Researcher: The target is an HTH arsR-type domain-containing protein from Alphaproteobacteria, possibly just one domain of it: MTNHDVHLNRLFHALSDPTRRAIIMRLSERECAVGEFFKPMPMALPTLLKHIRVLEESGLVTSQKVGRERVCQLKPEAMHETNKWLADQRAIWEGRMDRMEALALELHAEKAQHDTSKPRK

The starting design is a 64-residue minibinder: MSEEEAEAFMRVIEDLYEKGKISMDDAYFFARYLEAYRTGTFPSPEVAREFYRRLARVVEILRS

Computed backbone of the complex, before any changes:
Amino acid sequence: MTNHDVHLNRLFHALSDPTRRAIIMRLSERECAVGEFFKPMPMALPTLLKHIRVLEESGLVTSQKVGRERVCQLKPEAMHETNKWLADQRAIWEGRMDRMEALALELHAEKAQHDTSKPRK
Amino acid sequence: MSEEEAEAFMRVIEDLYEKGKISMDDAYFFARYLEAYRTGTFPSPEVAREFYRRLARVVEILRS
């Protein structure tokens, strides 16, 4: 497994949880203190801090101390990596579909040409 | 420290945070330190000294 594969695995693992996706969505609006997530979320503080750790280790989120708070923000470069990988995969699939369509059209054209050139009986 | 002991410790930390006795940065530090301990990552001497400094404050709070 390459270093690139390990990094992508961490990114997709971080994104695979609905709580972590909710945190990301909130941070896409503005940076937030960890306490702002804790208060409305029905979870224990250690569980929330574990989610923050996973997000930080994936590179999607950074945080720093601000006074008595721990403030988090998105690291937008990391999101671009997952988006690029997904876009590359979609392009491959779309290319396969385009080639299959082109082949089908060619086969229909060859069948029509063959049928018109076929003598009676 | 066993995983069970680490979990019990963090429940105390959560209680102290909710009571305003410690900061979120304290709770964050403890959570990261215990996770490193669980995974066998040895902290630098600086990080270890900081852990015990923060822990001493927690012990003081609990004894008051």

How does it sit on the target?

Modeller: It has no convincing placement, so no starting contacts can be trusted. All structures and outcomes here come from computation rather than experiment.

Researcher: Does Y17T+Y28R+E35M hurt the binder's binding?

Modeller: Yes, it is predicted to hurt. The mutations remove two aromatic rings and an acid from the binder's first two helices. Neither design settles into a clear pose, so contacts cannot explain the decline. We keep the starting design.

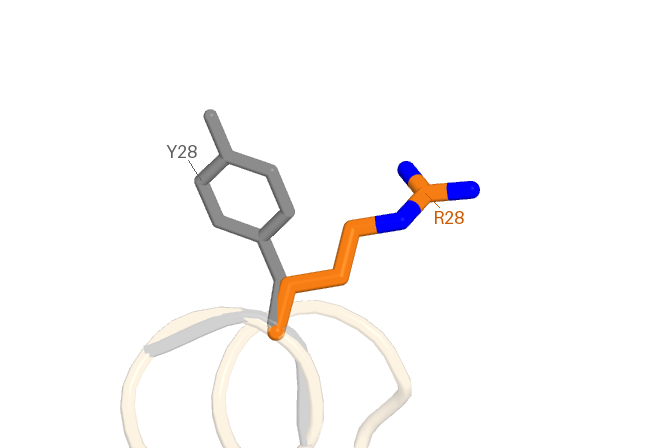
Y28R, with the old binder laid onto the new pose and no target residue close enough to draw; close-ups show old side chains in gray, new ones in orange and target residues in blue. The close-ups each come from a single predicted structure, whose polar contacts are dashed; some don't hold up in repeat predictions, and the text doesn't count them.

Researcher: Is the E18K+A31S+T39E variant predicted to bind the target more strongly?

Modeller: Yes, it appears to, and a definite pose emerges. Lys18 in the binder's first helix lies against target Phe38, plausibly using the hydrocarbon part of its side chain. In the second helix, little Ser31 fits against target Leu49, and Glu39 grazes target Arg53, whose charge complements it. The three arrive together, so none gets sole credit. This becomes the working design.

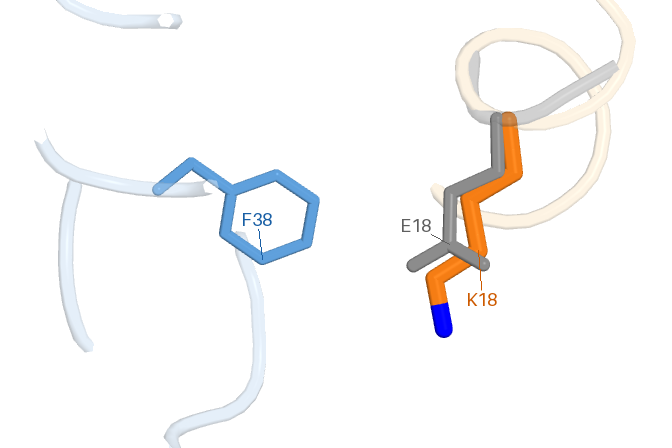
E18K beside target Phe38.

Researcher: In what direction, if any, would E35L move binding?

Modeller: Sharply downward, by prediction. Glu35, in the binder's second helix, rests against target Arg53 and forms a salt bridge with it. Leucine cannot pair with that charge, and the pose becomes uncertain. I infer that this design leans heavily on the bridge.

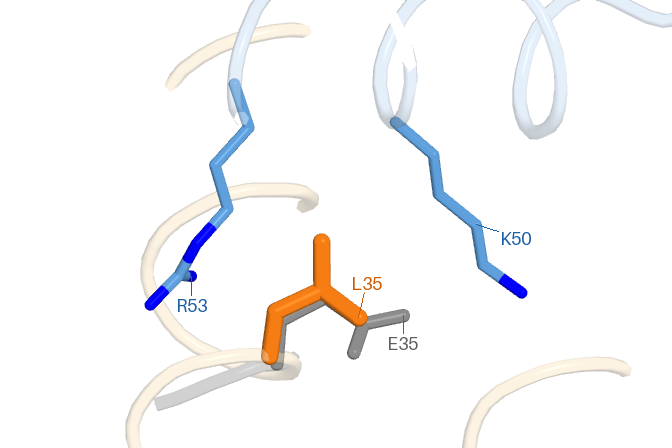
E35L with target Lys50 and Arg53.

Researcher: Is the E3P+Y52R variant going to bind the target worse?

Modeller: Yes, the model says worse. Neither binder position, in the first and third helices, touches the target consistently before or after. Elsewhere, binder Gly20 gains a backbone hydrogen bond to target Arg68, and binder Met24 and Tyr28 meet target Glu69 and Ile52, respectively. But binder Arg32 loses its salt bridge to target Glu56, which may outweigh those gains.

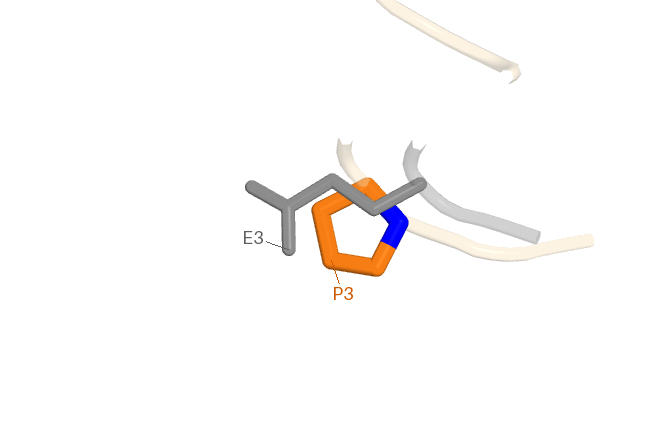
E3P, with no target residue near enough to draw.

Researcher: Does R11A+E35L sacrifice binding strength?

Modeller: Yes, a great deal of predicted strength goes, along with any reliable pose. Binder Arg11, in the first helix, has no lasting target contact to lose, while Leu35 again gives up the bridge to target Arg53. E35L alone does similar damage, so it could account for this.

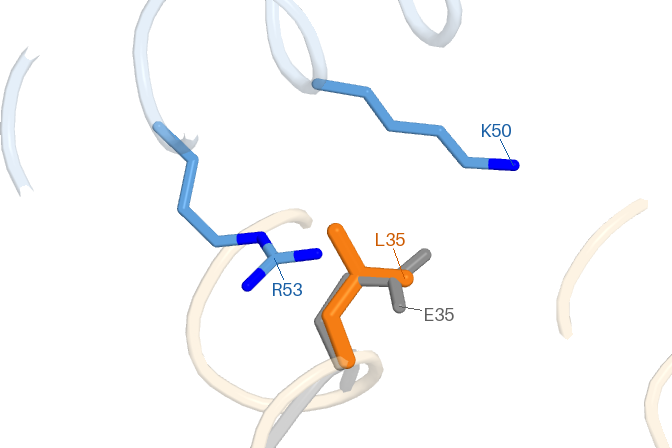
E35L near target Lys50 and Arg53, in the variant that also carries R11A.

Researcher: Does E14D+S31R hurt binding?

Modeller: Yes, badly in the model, which can no longer place the binder. Binder Glu14 lies along target Ala44, Leu45 and Pro46, and aspartate has one carbon less of reach. Binder Ser31 sits against target Leu49, where a long, charged arginine may not fit. Either could be responsible.

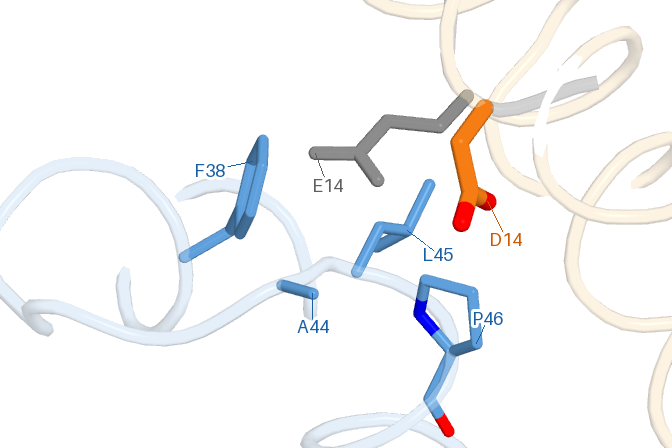
E14D with target Phe38, Ala44, Leu45 and Pro46, the variant laid onto the earlier design's pose.

Researcher: Is D25H+A27E+E39Q predicted to bind more strongly?

Modeller: No, it appears far weaker, with no dependable pose. All three are in the binder's second helix. Asp25 contacts target Lys65 and forms a salt bridge with target Arg70, which histidine is unlikely to preserve. Ala27 just brushes target Leu45 and Leu49, an oily setting for glutamate. Gln39 removes the negative charge near target Arg53. Their shares of the loss are unresolved.

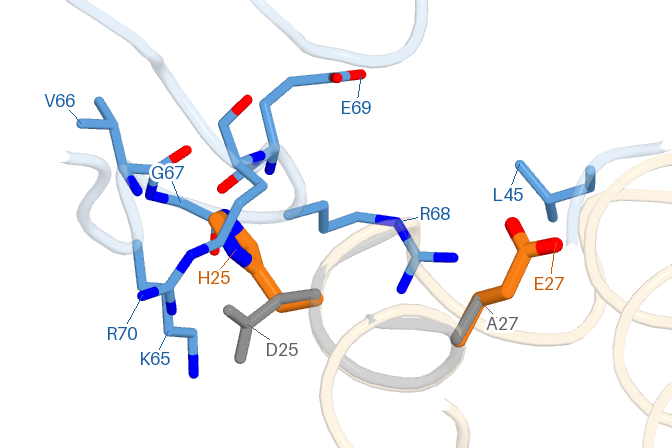
D25H and A27E with target Leu45 and the stretch from Lys65 to Arg70, the variant overlaid on the earlier pose.

Researcher: Which way would M24I+D25Y+E39D move binding?

Modeller: Steeply down, according to the prediction, and the placement is again unclear. Binder Met24 nestles against target Val34 and Leu45, while its backbone hydrogen-bonds to that of target Arg68. Branched isoleucine may fit less well than flexible methionine. Tyr25 forfeits the charge pairing with target Arg70, and Asp39 shortens the reach toward target Arg53. Both variants that replace Asp25 fare poorly, though neither isolates it.

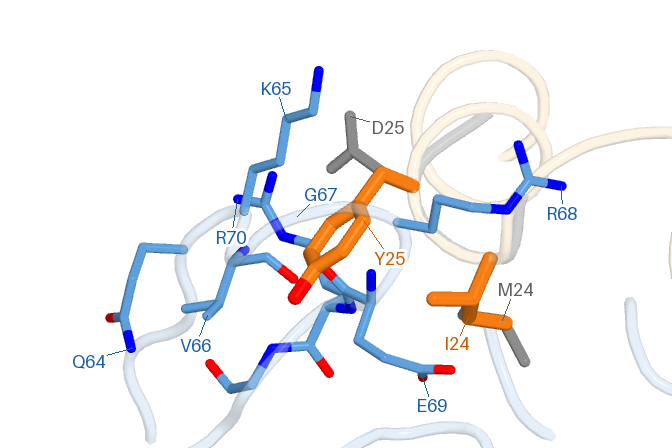
M24I and D25Y with target residues Gln64 through Val71, the variant overlaid on the earlier pose.

Researcher: Is E3P alone going to bind worse?

Modeller: No, about equally in the model. Binder position 3 stays off the interface, and proline is often tolerated at the start of a helix. Binder Glu39 comes near the like-charged target Glu57 without evident cost. This points to Y52R, alone or in combination, as the trouble in the earlier pair. We keep Glu3.

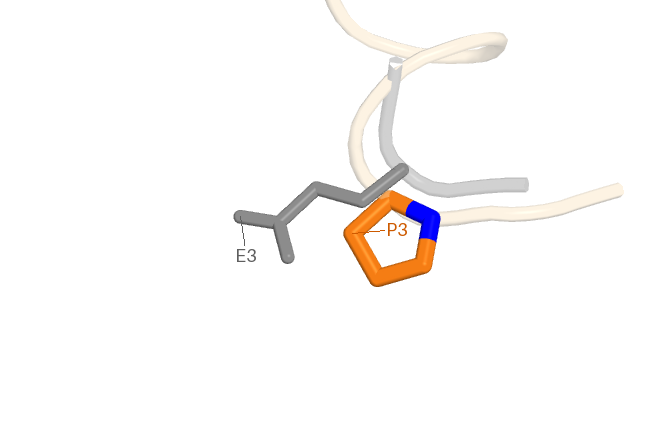
E3P as a single mutation, with no target residue close enough to show.

Researcher: Does E60A sacrifice binding strength?

Modeller: No, predicted strength is preserved. Neither glutamate nor alanine at this spot in the binder's third helix makes a stable target contact, so there seems little to gain or lose. The working design stays.

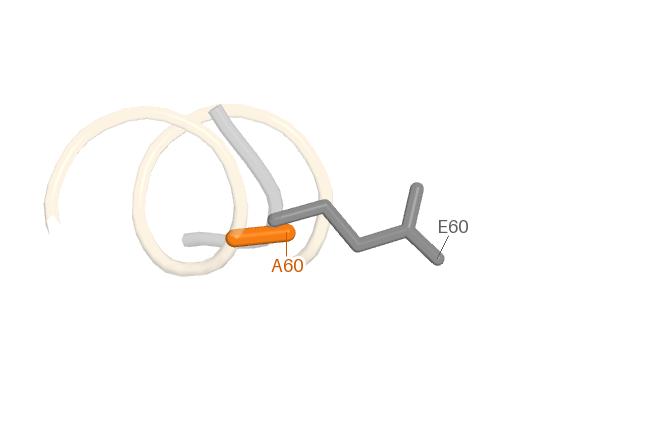
E60A, with no target residue within drawing distance.

Researcher: Does M10L hurt binding?

Modeller: No, computed binding is essentially unchanged. Met10 in the binder's first helix leans on target Pro46, and leucine does the same. A nonpolar side chain of about that size seems sufficient, and we retain methionine.

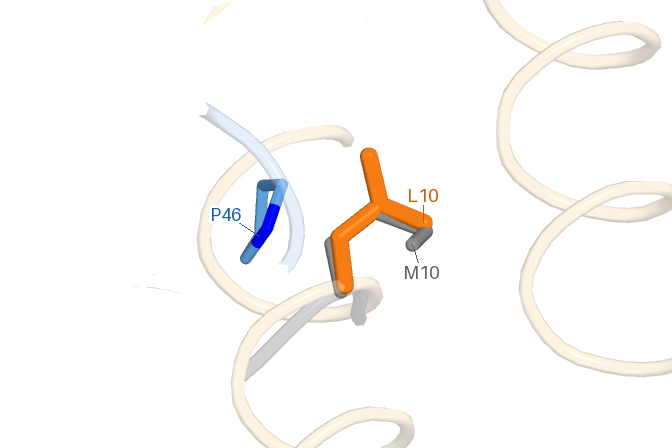
M10L beside target Pro46.

Researcher: Is the R11P variant predicted to bind more strongly?

Modeller: No, it appears weaker. Neither residue at binder position 11 engages the target, but proline within a helix removes a backbone hydrogen bond and can bend it. That may explain why binder Glu14 leaves target Pro46 and binder Arg32 loses its bridge to target Glu56. A new contact between binder Met24 and target Glu69 does not compensate.

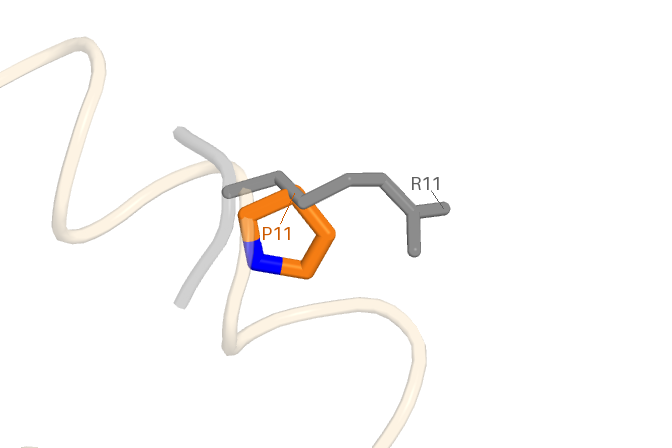
R11P, with no target residue near enough to show.

Researcher: In what direction, if any, would L55K move binding?

Modeller: Upward, and by a lot in the prediction. Position 55, in the binder's third helix, has no consistent target contact as leucine or lysine, so contacts do not explain the gain. An effect on the binder's own fold or overall charge is possible, but speculative. Lys55 joins the working design.

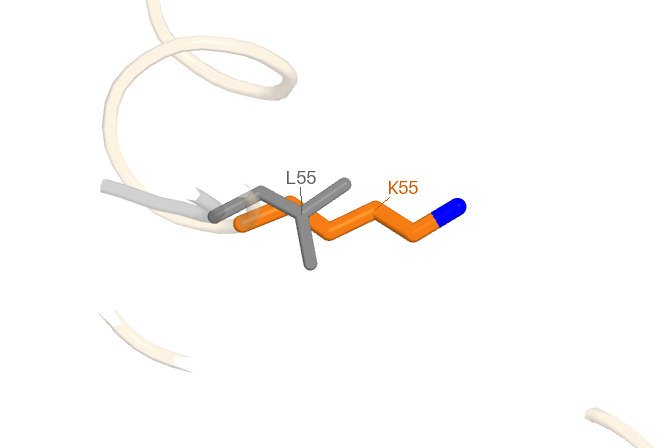
L55K, with no target residue close enough to draw.

Researcher: Is M10F+Y28Q going to bind worse?

Modeller: Yes, much worse by prediction, and the pose loses its definition. Binder Tyr28 lies against target Leu49, Glu56 and Arg70 and hydrogen-bonds to that glutamate. Glutamine can form hydrogen bonds but lacks the ring's broad surface. Phenylalanine at binder position 10 might also crowd target Pro46, so I cannot blame Y28Q alone.

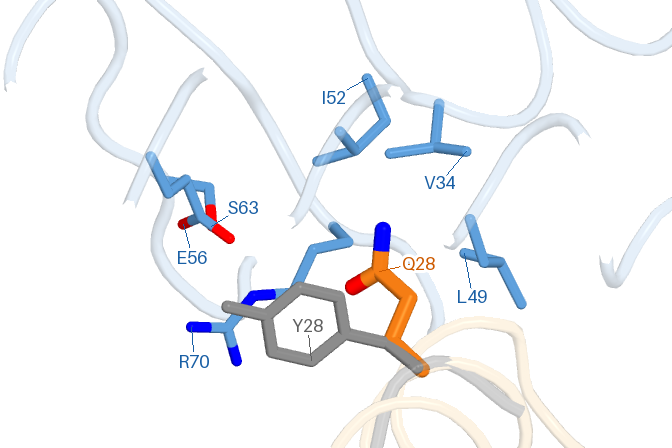
Y28Q with target Val34, Leu49, Ile52, Glu56, Ser63 and Arg70, the variant overlaid on the earlier pose.

Researcher: Does E35L+Y37E sacrifice binding strength?

Modeller: No, predicted strength improves, and both mutations enter the working design. Binder Leu35 gives up the salt bridge but now packs against both Lys50 and Arg53 of the target, presumably along their hydrocarbon stems. Binder position 37 remains without a steady partner, while binder Arg32 gains a bridge to target Glu57.

Researcher: How does that square with the earlier E35L variants?

Modeller: Those lack both Lys55 and Glu37. Either or both may make leucine acceptable, perhaps because Glu37 restores the lost negative charge to the second helix. The effect of Leu35 evidently depends on its surroundings.

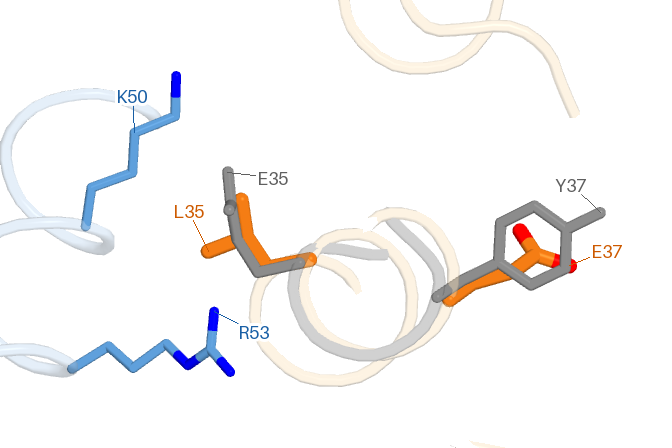
E35L and Y37E with target Lys50 and Arg53.

Researcher: Does Y17F+Y28F+E39R hurt binding?

Modeller: Yes, the predicted loss is large, and no trustworthy pose remains. Binder Tyr17 lies against target Phe38 and Leu45, which phenylalanine could plausibly do too. Phe28, however, lacks the hydroxyl for bonding to target Glu56. Binder Glu39 by now forms a salt bridge with target Arg53, and arginine would turn that attraction into repulsion. These last two seem likelier causes, but neither is isolated.

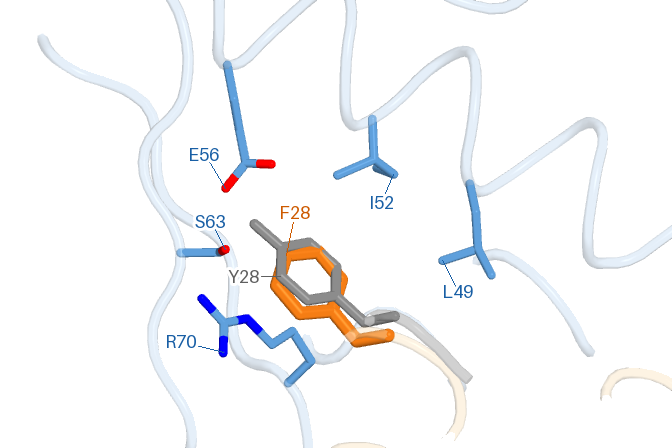
Y28F with target Leu49, Ile52, Glu56, Ser63 and Arg70, the variant overlaid on the earlier pose.

Researcher: Is R11A alone predicted to bind more strongly?

Modeller: No, it appears comparable, so we keep Arg11. Neither side chain holds on to the target. Alanine suits a helix, which supports the inference that proline's cost here comes from disturbing the backbone.

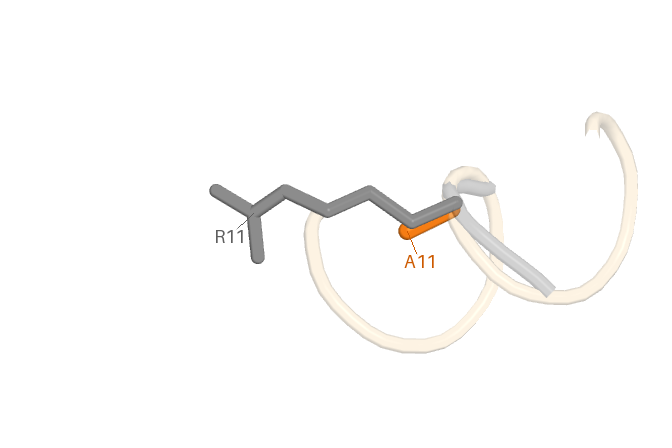
R11A, with no target residue near enough to draw.

Researcher: Which design comes out best overall?

Modeller: The one carrying E18K+A31S+E35L+Y37E+T39E+L55K. It has a confidently modelled interface and is predicted to bind far better than the start.

Its sequence is: MSEEEAEAFMRVIEDLYKKGKISMDDAYFFSRYLLAEREGTFPSPEVAREFYRRKARVVEILRS

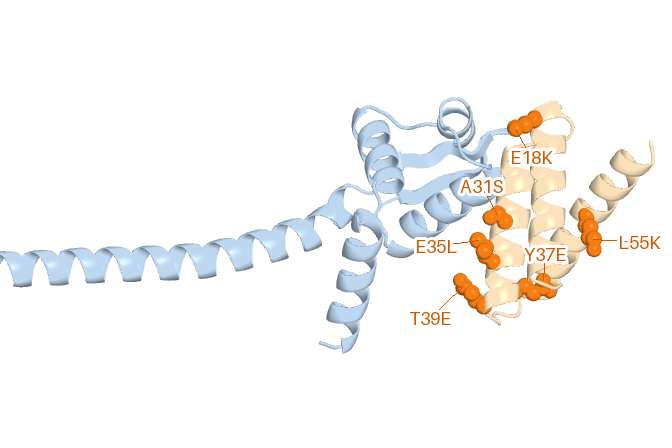
The final complex, with the target pale blue, the binder pale orange and side chains that differ from the start as orange spheres.

Researcher: So what does this target want from a binder?

Modeller: The predictions favor two helices that cover its nonpolar patch and match the charges around it. In the binder's first helix, that means methionine or leucine at 10 against target Pro46, aromatic Tyr17 and long Lys18 against target Phe38, and Glu14 reaching far enough to hydrogen-bond to the backbone of target Leu45.

In the second helix, they favor flexible Met24 against target Val34 and Leu45, a small residue at 31 against target Leu49, and Tyr28 offering both a ring and a hydrogen bond to target Glu56. Binder acids at 25 and 39 pair with target Arg70 and Arg53, respectively. Binder Arg32 bridges target Glu56 and Glu57, despite lying near the like-charged Arg53. Leu35 is favored with Glu37 and Lys55 present, and Lys55 helps without a direct contact.

They argue against proline inside the first helix and against removing Glu35 without those accompanying changes. Bulk at 31, loss of the acids at 25 and 39, and replacement of Tyr28 also look risky, though that evidence comes only from combined mutations.